Client: The target is a bacterial HEPN domain-containing protein: MYQDKLKLFENVENLAGKSWEHAVAIDVLNNTNIKDCSIHCFHYQQMLELFFKHLLETRSEFGSYGKTHKLQKLLEEVIANTPFKTNKSKYLMALQVITVCAEEYRYNFLIDCAGYKQSVEICDVLLDELLEFEGIGQNTLGTP

The starting antibody Fv is: VH: QVQLQESGPGLVKPSQTLSLTCSFSGFSLTTPFLGVGWIRQPSGKGLEWLAYILWNDDKAYNPSLKSRLTISKDTSKNQVSLKITSVTAADTAVYFCARIDNNALAYWGQGTLVTVSS VL: DIQMTQSTSSLSASVGDRVTITCRASQRVITFLAWYQQKPGKAVKLLIYYTKNLQSGVPSRFSGSGSGTDYTLTISSLQQEDFATYFCQQSYSEAYTFGQGTKLEIK

Predicted structure:
């Protein structure tokens, strides 16, 4: 359940809280008979976009983020401007697949749902890395 | 048809710089999300990754060798080059280049033997 | 660095056997794991990428599974051409690392 992964941000009034709302939407969609993946990819894209922007707002020197919806560019901004570290090469293609899916969802373009599902599996690993970084960044572990 | 071929000097003296070239066909490093990596294998031993270069010019190096390694590409020639400075006998190995797809080494060259000897 | 350990360096089997080769990572590599086959005098061949995805042209008797730190390559019915050395490799970190290899020999 994506909402459980982002439980720390449940109903928080910031960009991470808005990311949590999209995680809830994803979980609701996963319990429906909707077979088309286009609406799912929109909410998944928004969940990641808003979480990246949350990190740029709270962890970068200038507290600012670009206006892009391109997840691959947002990941690069996070790596460049925060202490977050990852092997970005493992995520760039999957992030582009999700970005394109979300951009095209309104126009009923044919979407490769198998390719999308694989990209979600890959990006779920990135989401877990981001949440681990956020937990360390918000909490000083070992502080009484 | 994807093909990669390594070329190198065969024999290099200790302390010199080893220069290797990967020439490839059937793809271009202008294609997004592709890369080329270098791997070596000493005789009778396992595989050791050395470096990669990606389509967007992002690079990574084996941390234990990073100070001695330089990777570059010439997209117009479909070539990727690797230099290893200050070689020793420990650098004697078969050297492979391989195309990176899906974060894996999908297509390999046949390899070229490099011997470091005085 | 993420260390990849193939605890079995050599494994004997007969044609028709089901064979399992294991690989353990020193830390999570979650899905970013590949399997390779190497035969003397031949180019290295990718078998499996992203833990379970079969590379084009690889026979369906090969399969991959695993999660977190523990991964397996399975050959469901061993063929004569499958006697080779098998390597796992992680791409979770920028510093790609291989297991030491498992040599599959005829019994």
């Amino acid at each position: 359940m994506y909402q459980d992964k982002l439980k720390l941000f449940e109903n928080v009034e910031n960009l991470a809280g808005k990311s949590w709302e999209h995680a809830v939407a994803i979980d609701v969609l996963n319990n429906t008979n909707i077979k088309d993946c286009s609406i799912h990819c929109f909410h998944y894209q928004q969940m990641l976009e808003l979480f990246f922007k949350h990190l740029l707002e709270t962890r970068s020197e200038f507290g600012s983020y670009g206006k892009t919806h391109k997840l691959q560019k947002l990941l690069e901004e996070v790596i460049a401007n925060t202490p977050f570290k990852t092997n970005k090469s493992k995520y760039l293609m999957a992030l582009q697949v999700i970005t394109v899916c979300a951009e095209e969802y309104r126009y009923n373009f044919l979407i490769d749902c198998a390719g999308y599902k694989q990209s979600v599996e890959i990006c779920d690993v990135l989401l877990d890395e981001l949440l681990e970084f956020e937990g360390i960044g918000q909490n000083t572990l070992g502080t009484p | 048809q994807v093909q990669l071929q390594e070329s190198g000097p065969g024999l290099v003296k200790p302390s010199q710089t080893l220069s290797l070239t990967c020439s490839f066909s059937g793809f271009s490093l202008t294609t997004p999300f592709l890369g080329v990596g270098w791997i070596r294998q000493p005789s009778g031993k396992g595989l050791e990754w050395l470096a990669y270069i990606l389509w967007n010019d992002d690079k990574a190096y084996n941390p234990s060798l990073k100070s001695r390694l330089t990777i570059s590409k010439d997209t117009s020639k479909n070539q990727v080059s690797l230099k290893i400075t200050s070689v020793t006998a420990a650098d004697t190995a078969v050297y492979f280049c391989a195309r990176i797809d899906n974060n894996a080494l999908a297509y390999w060259g046949q390899g070229t033997l490099v011997t470091v000897s005085s | 660095d993420i260390q990849m350990t193939q605890s079995t360096s050599s494994l004997s089997a007969s044609v028709g056997d089901r064979v399992t080769i294991t690989c353990r990572a020193s830390q999570r590599v979650i899905t970013f794991l590949a399997w390779y086959q190497q035969k003397p005098g031949k180019a290295v061949k990718l078998l499996i990428y992203y833990t379970k995805n079969l590379q084009s042209g690889v026979p369906s008797r090969f399969s991959g599974s695993g999660s977190g730190t523990d991964y397996t390559l399975t050959i469901s019915s061993l063929q004569q051409e499958d006697f080779a050395t098998y390597f796992c490799q992680q791409s979770y970190s920028e510093a790609y690392t291989f297991g030491q290899g498992t040599k599959l020999e005829i019994k």

Consultant: Every structure and binding outcome here comes from prediction, not measurement.

Client: Numbering sequentially along each chain, the first step is light E94D in CDR-L3, where the glutamate rests against target N87. What happens?

Consultant: It underperforms the starting design in silico by a wide margin. The shorter aspartate still touches target N87 and even adds a hydrogen bond to it, so the contacts don't explain the drop. The start remains the working design.

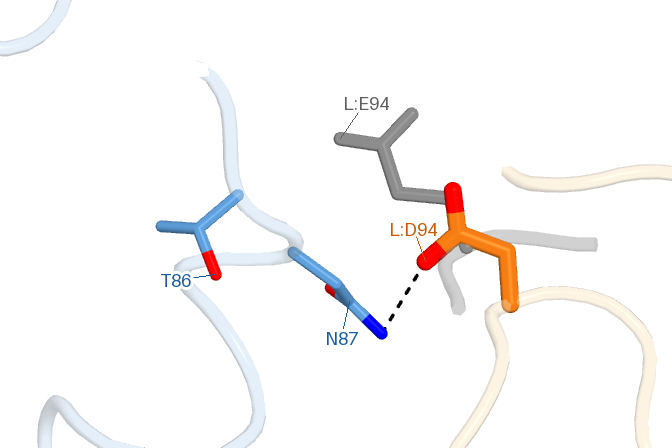
Light E94D beside target T86 and N87, with the old side chain gray, the new one orange and target residues blue. The close-ups each come from a single predicted structure, whose polar contacts are dashed; a bond that most other predictions lack is treated as absent in the text.

Client: Next door, light S93 hydrogen-bonds to target N87 through its backbone. What about light S93K?

Consultant: The variant heavily underperforms in silico, and serine stays. No reliable pose emerges. Lysine could offer the same backbone bond, so its length or charge may be what suits this target loop poorly.

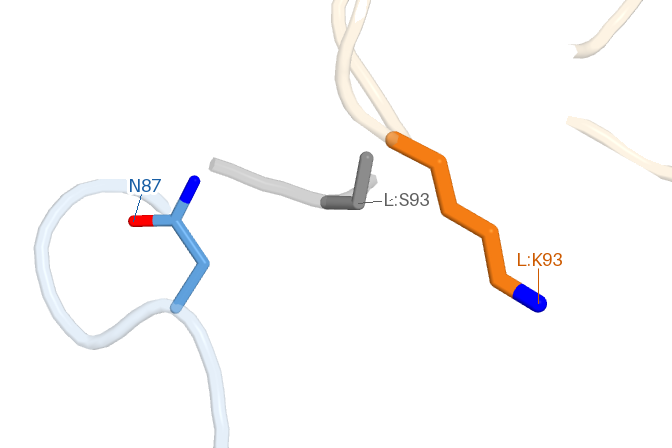
Light S93K with target N87.

Client: Light Y92 lies against target K90, bonds to it through its backbone, and hydrogen-bonds to target E129. How does light Y92F fare?

Consultant: It underperforms in silico and is dropped. Phenylalanine keeps both contacts with target K90 but has no hydroxyl to offer E129, and that missing bond is the likely cost.

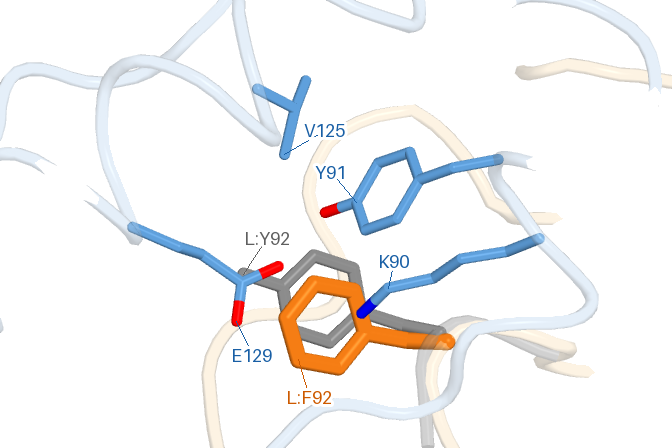
Light Y92F among target K90, Y91, V125 and E129.

Client: In CDR-L1, light T31 only grazes target V125. What comes of light T31I?

Consultant: This step outperforms the working design in silico and is carried forward. Isoleucine settles against E121 and I122 on a target helix. Its larger, nonpolar side chain probably covers surface that threonine leaves open.

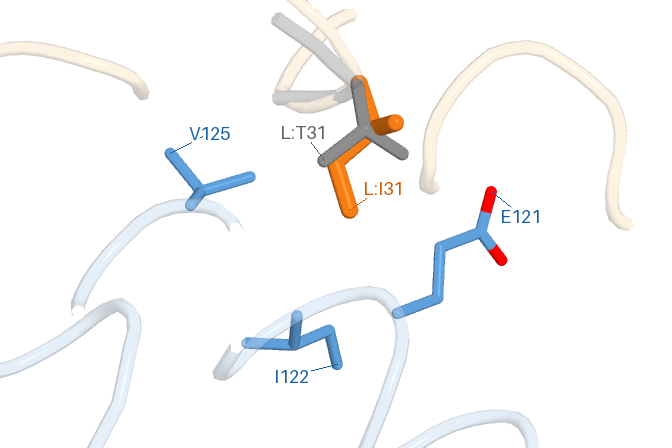
Light T31I with target E121, I122 and V125.

Client: What does light S93Y do, replacing the serine whose backbone bonds to target N87?

Consultant: In silico it falls far short of the working design, which keeps light T31I alone. Tyrosine finds no lasting target contact. Light S91 and Y92 also lose their backbone bonds to target N87, and heavy N103 loses its bond to the backbone of target S89. The bulky ring seems to dislodge CDR-L3.

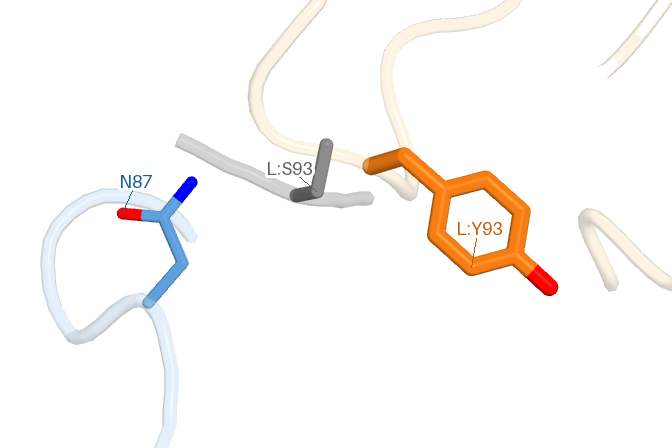
Light S93Y near target N87.

Client: Heavy F33, in CDR-H1, sits against the target's helical L92, M93 and Q96. What is the result of heavy F33L?

Consultant: It underperforms sharply in silico and is set aside. The complex cannot be modelled with confidence. Leucine is still hydrophobic, which suggests that this patch needs the breadth or flat shape of the ring.

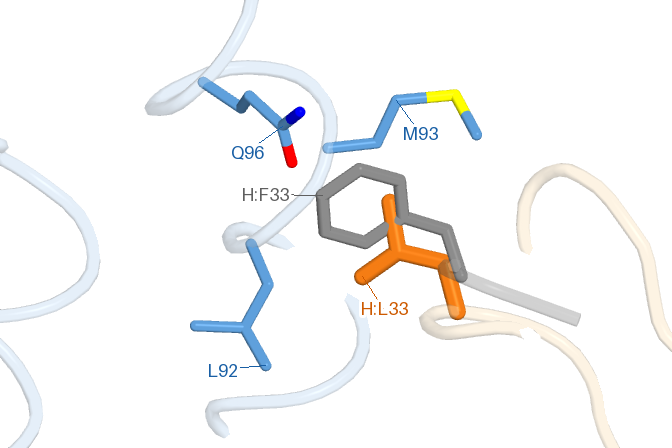
Heavy F33L with target L92, M93 and Q96.

Client: And heavy F33D, swapping that same ring on target L92, M93 and Q96 for an acid?

Consultant: That also underperforms greatly in silico, so phenylalanine remains. There is no dependable pose to inspect, but a short, charged side chain is presumably a poor partner for leucine and methionine.

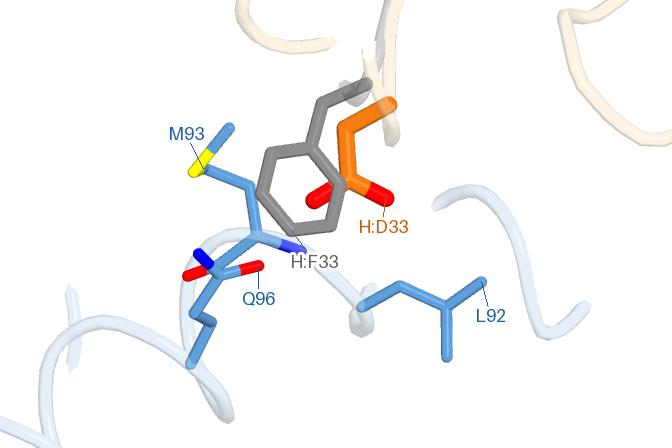
Heavy F33D with target L92, M93 and Q96.

Client: Light K52 in CDR-L2 forms a salt bridge with target E121. How does light K52N compare?

Consultant: The working design far outperforms it in silico and keeps its lysine. Asparagine makes no consistent contact with the target. Being shorter and neutral, it cannot replace the salt bridge, which probably accounts for the loss.

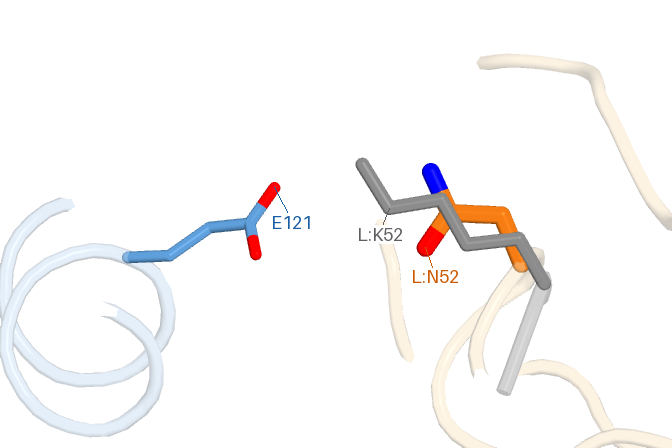
Light K52N and target E121.

Client: Back in CDR-L1, light I30 leans on target V125. What follows from light I30E?

Consultant: It outperforms in silico, making the working design light I30E + T31I. Glutamate still lies against target V125, plausibly through its methylene groups, and light F32 recovers a contact with target Y91 seen in the starting design. That may help, though no new salt bridge appears and the cause is uncertain.

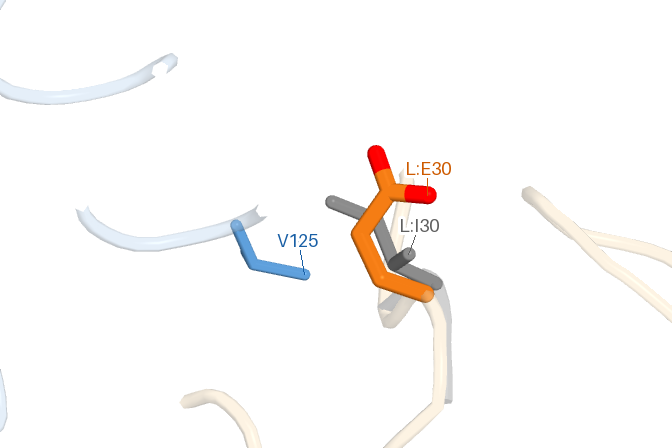
Light I30E beside target V125.

Client: Light F32, in the same loop, nestles among target K90, Y91, I122 and V125. What about light F32I?

Consultant: It underperforms severely in silico and is discarded. The prediction gives no trustworthy placement. The ring spans two helical stretches of the target, and a smaller, branched side chain probably cannot reach both.

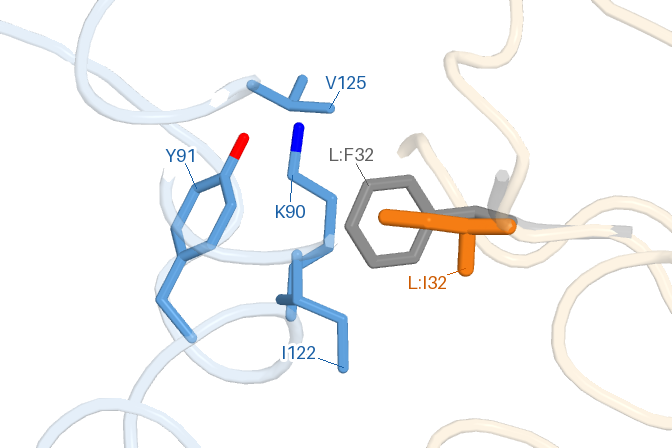
Light F32I laid onto the earlier design's pose, with target K90, Y91, I122 and V125.

Client: Light I31 now rests on target E121 and I122. How does light I31R turn out?

Consultant: By a large margin, it underperforms in silico, and isoleucine stays. Arginine forms a salt bridge with target E121, while heavy N103 gains a bond to target S89 and light Y92 gains packing against target K90. However, the isoleucine's packing disappears, as does light F32's contact with target Y91. Close nonpolar fit appears to matter more here than another charge pair.

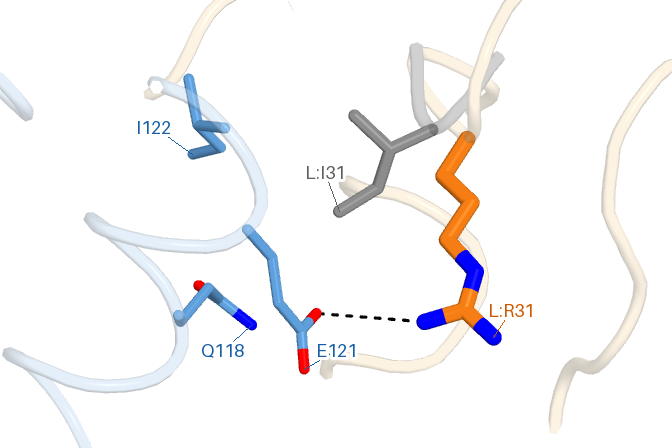
Light I31R with target Q118, E121 and I122.

Client: Light F32Q puts an amide in place of the ring touching target K90, Y91, I122 and V125. What is the outcome?

Consultant: The edit strongly underperforms in silico and is not kept. No convincing pose is found. Flexible, polar glutamine is likely a poor substitute for a rigid ring on this largely nonpolar surface.

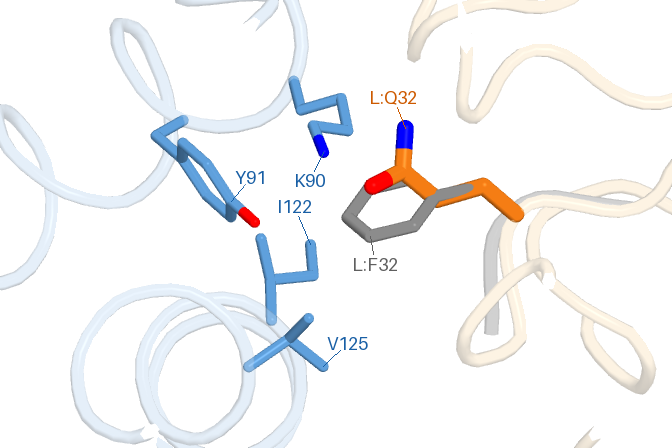
Light F32Q overlaid on the earlier design's pose, with target K90, Y91, I122 and V125.

Client: Heavy N56 in CDR-H2 just brushes target E76 and L92. What does heavy N56H bring?

Consultant: It underperforms in silico, leaving the working design as it is. Histidine only skims target L92. Heavy W55 loses its packing on that leucine, heavy N103 its bond to the target S89 backbone, and light I31 its contact with target I122, although light Y92 gains packing on target K90. The larger side chain may shift how the whole Fv sits.

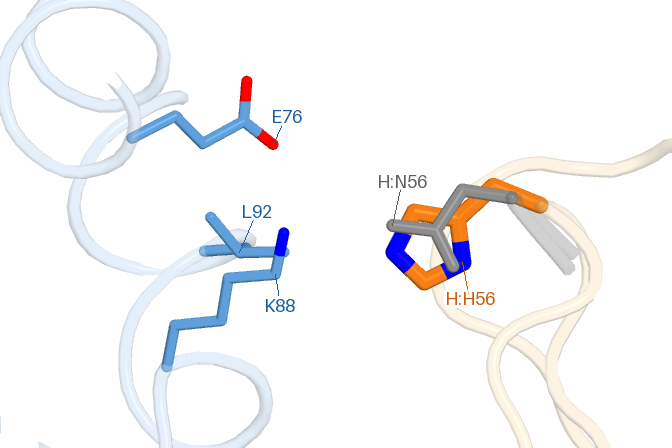
Heavy N56H near target E76, K88 and L92.

Client: Suppose the ring against target K90, Y91, I122 and V125 becomes leucine, in light F32L?

Consultant: In silico that underperforms drastically, so the ring is retained. The pose is again unresolved. Taken with isoleucine and glutamine, this suggests that the site needs aromatic size and shape, and that hydrophobicity alone is insufficient.

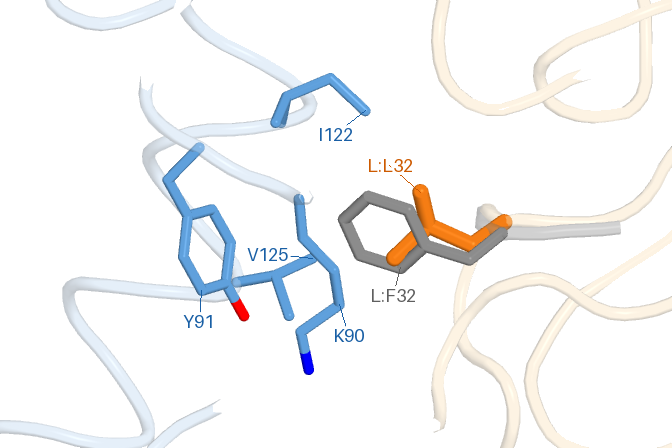
Light F32L with target K90, Y91, I122 and V125.

Client: How about light S93T, at the serine with the backbone bond to target N87?

Consultant: It draws roughly level in silico, and the working design keeps serine. Threonine preserves that bond, though light Y92 loses its own to target N87. Given the lysine and tyrosine results, the position seems to have room only for a small side chain.

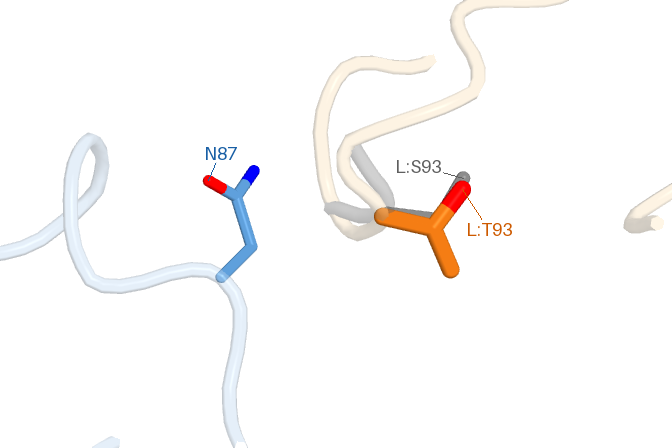
Light S93T beside target N87.

Client: Light E94 lies against target N87. Where does light E94Y land?

Consultant: This step underperforms in silico, so glutamate stays. Tyrosine still touches target N87, but light Y92 loses its backbone bond there, and heavy N103 switches from the backbone of target S89 to that of K90. With aspartate also falling behind, glutamate's particular length and shape may fit this loop best.

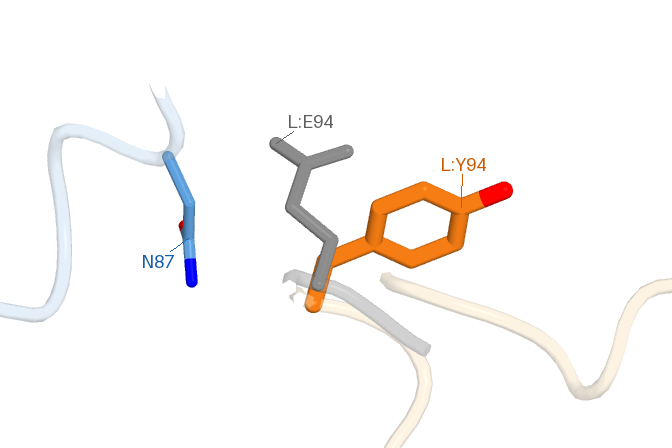
Light E94Y beside target N87.

Client: Which design comes out best overall?

Consultant: Light I30E + T31I, which far outperforms the starting design in silico and has a confidently predicted interface. Its sequence is: VH: QVQLQESGPGLVKPSQTLSLTCSFSGFSLTTPFLGVGWIRQPSGKGLEWLAYILWNDDKAYNPSLKSRLTISKDTSKNQVSLKITSVTAADTAVYFCARIDNNALAYWGQGTLVTVSS VL: DIQMTQSTSSLSASVGDRVTITCRASQRVEIFLAWYQQKPGKAVKLLIYYTKNLQSGVPSRFSGSGSGTDYTLTISSLQQEDFATYFCQQSYSEAYTFGQGTKLEIK

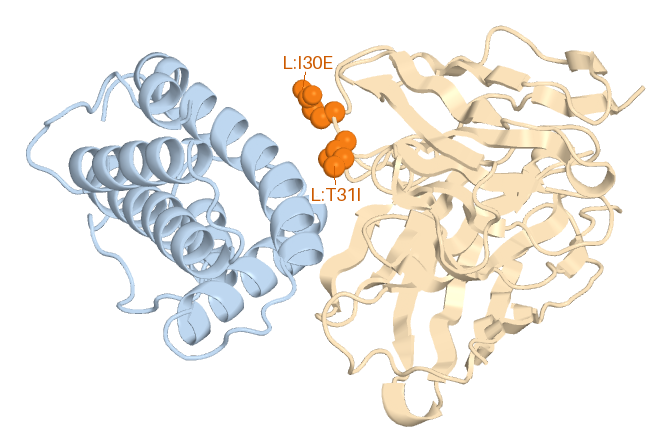
The whole final complex, with the target pale blue, the binder pale orange and the side chains of light I30E + T31I as orange spheres.

Client: So what does this target want from a binder?

Consultant: The predictions favor aromatic rings on its helical patches: light F32 against target K90, Y91, I122 and V125, and heavy F33 against target L92, M93 and Q96, with heavy W55 alongside. In CDR-L1 they prefer nonpolar isoleucine at light 31, covering target E121 and I122, and glutamate over isoleucine at light 30.

Among the polar contacts, they favor light K52 for its salt bridge to target E121 and light Y92 for its bond to target E129. Target N87 is held largely by the backbone of light 91 to 93, which fares best with a small serine or threonine at light 93 and glutamate at light 94. Heavy D58 pairs with target K88 and light N53 bonds to target Q118, though no step tests either.

The predictions argue against replacing either phenylalanine with a smaller or polar residue, putting a long or bulky side chain at light 93, or placing histidine at heavy 56. They also caution against judging an edit by an added bond, since aspartate at light 94 and arginine at light 31 each gain one and still underperform heavily in silico.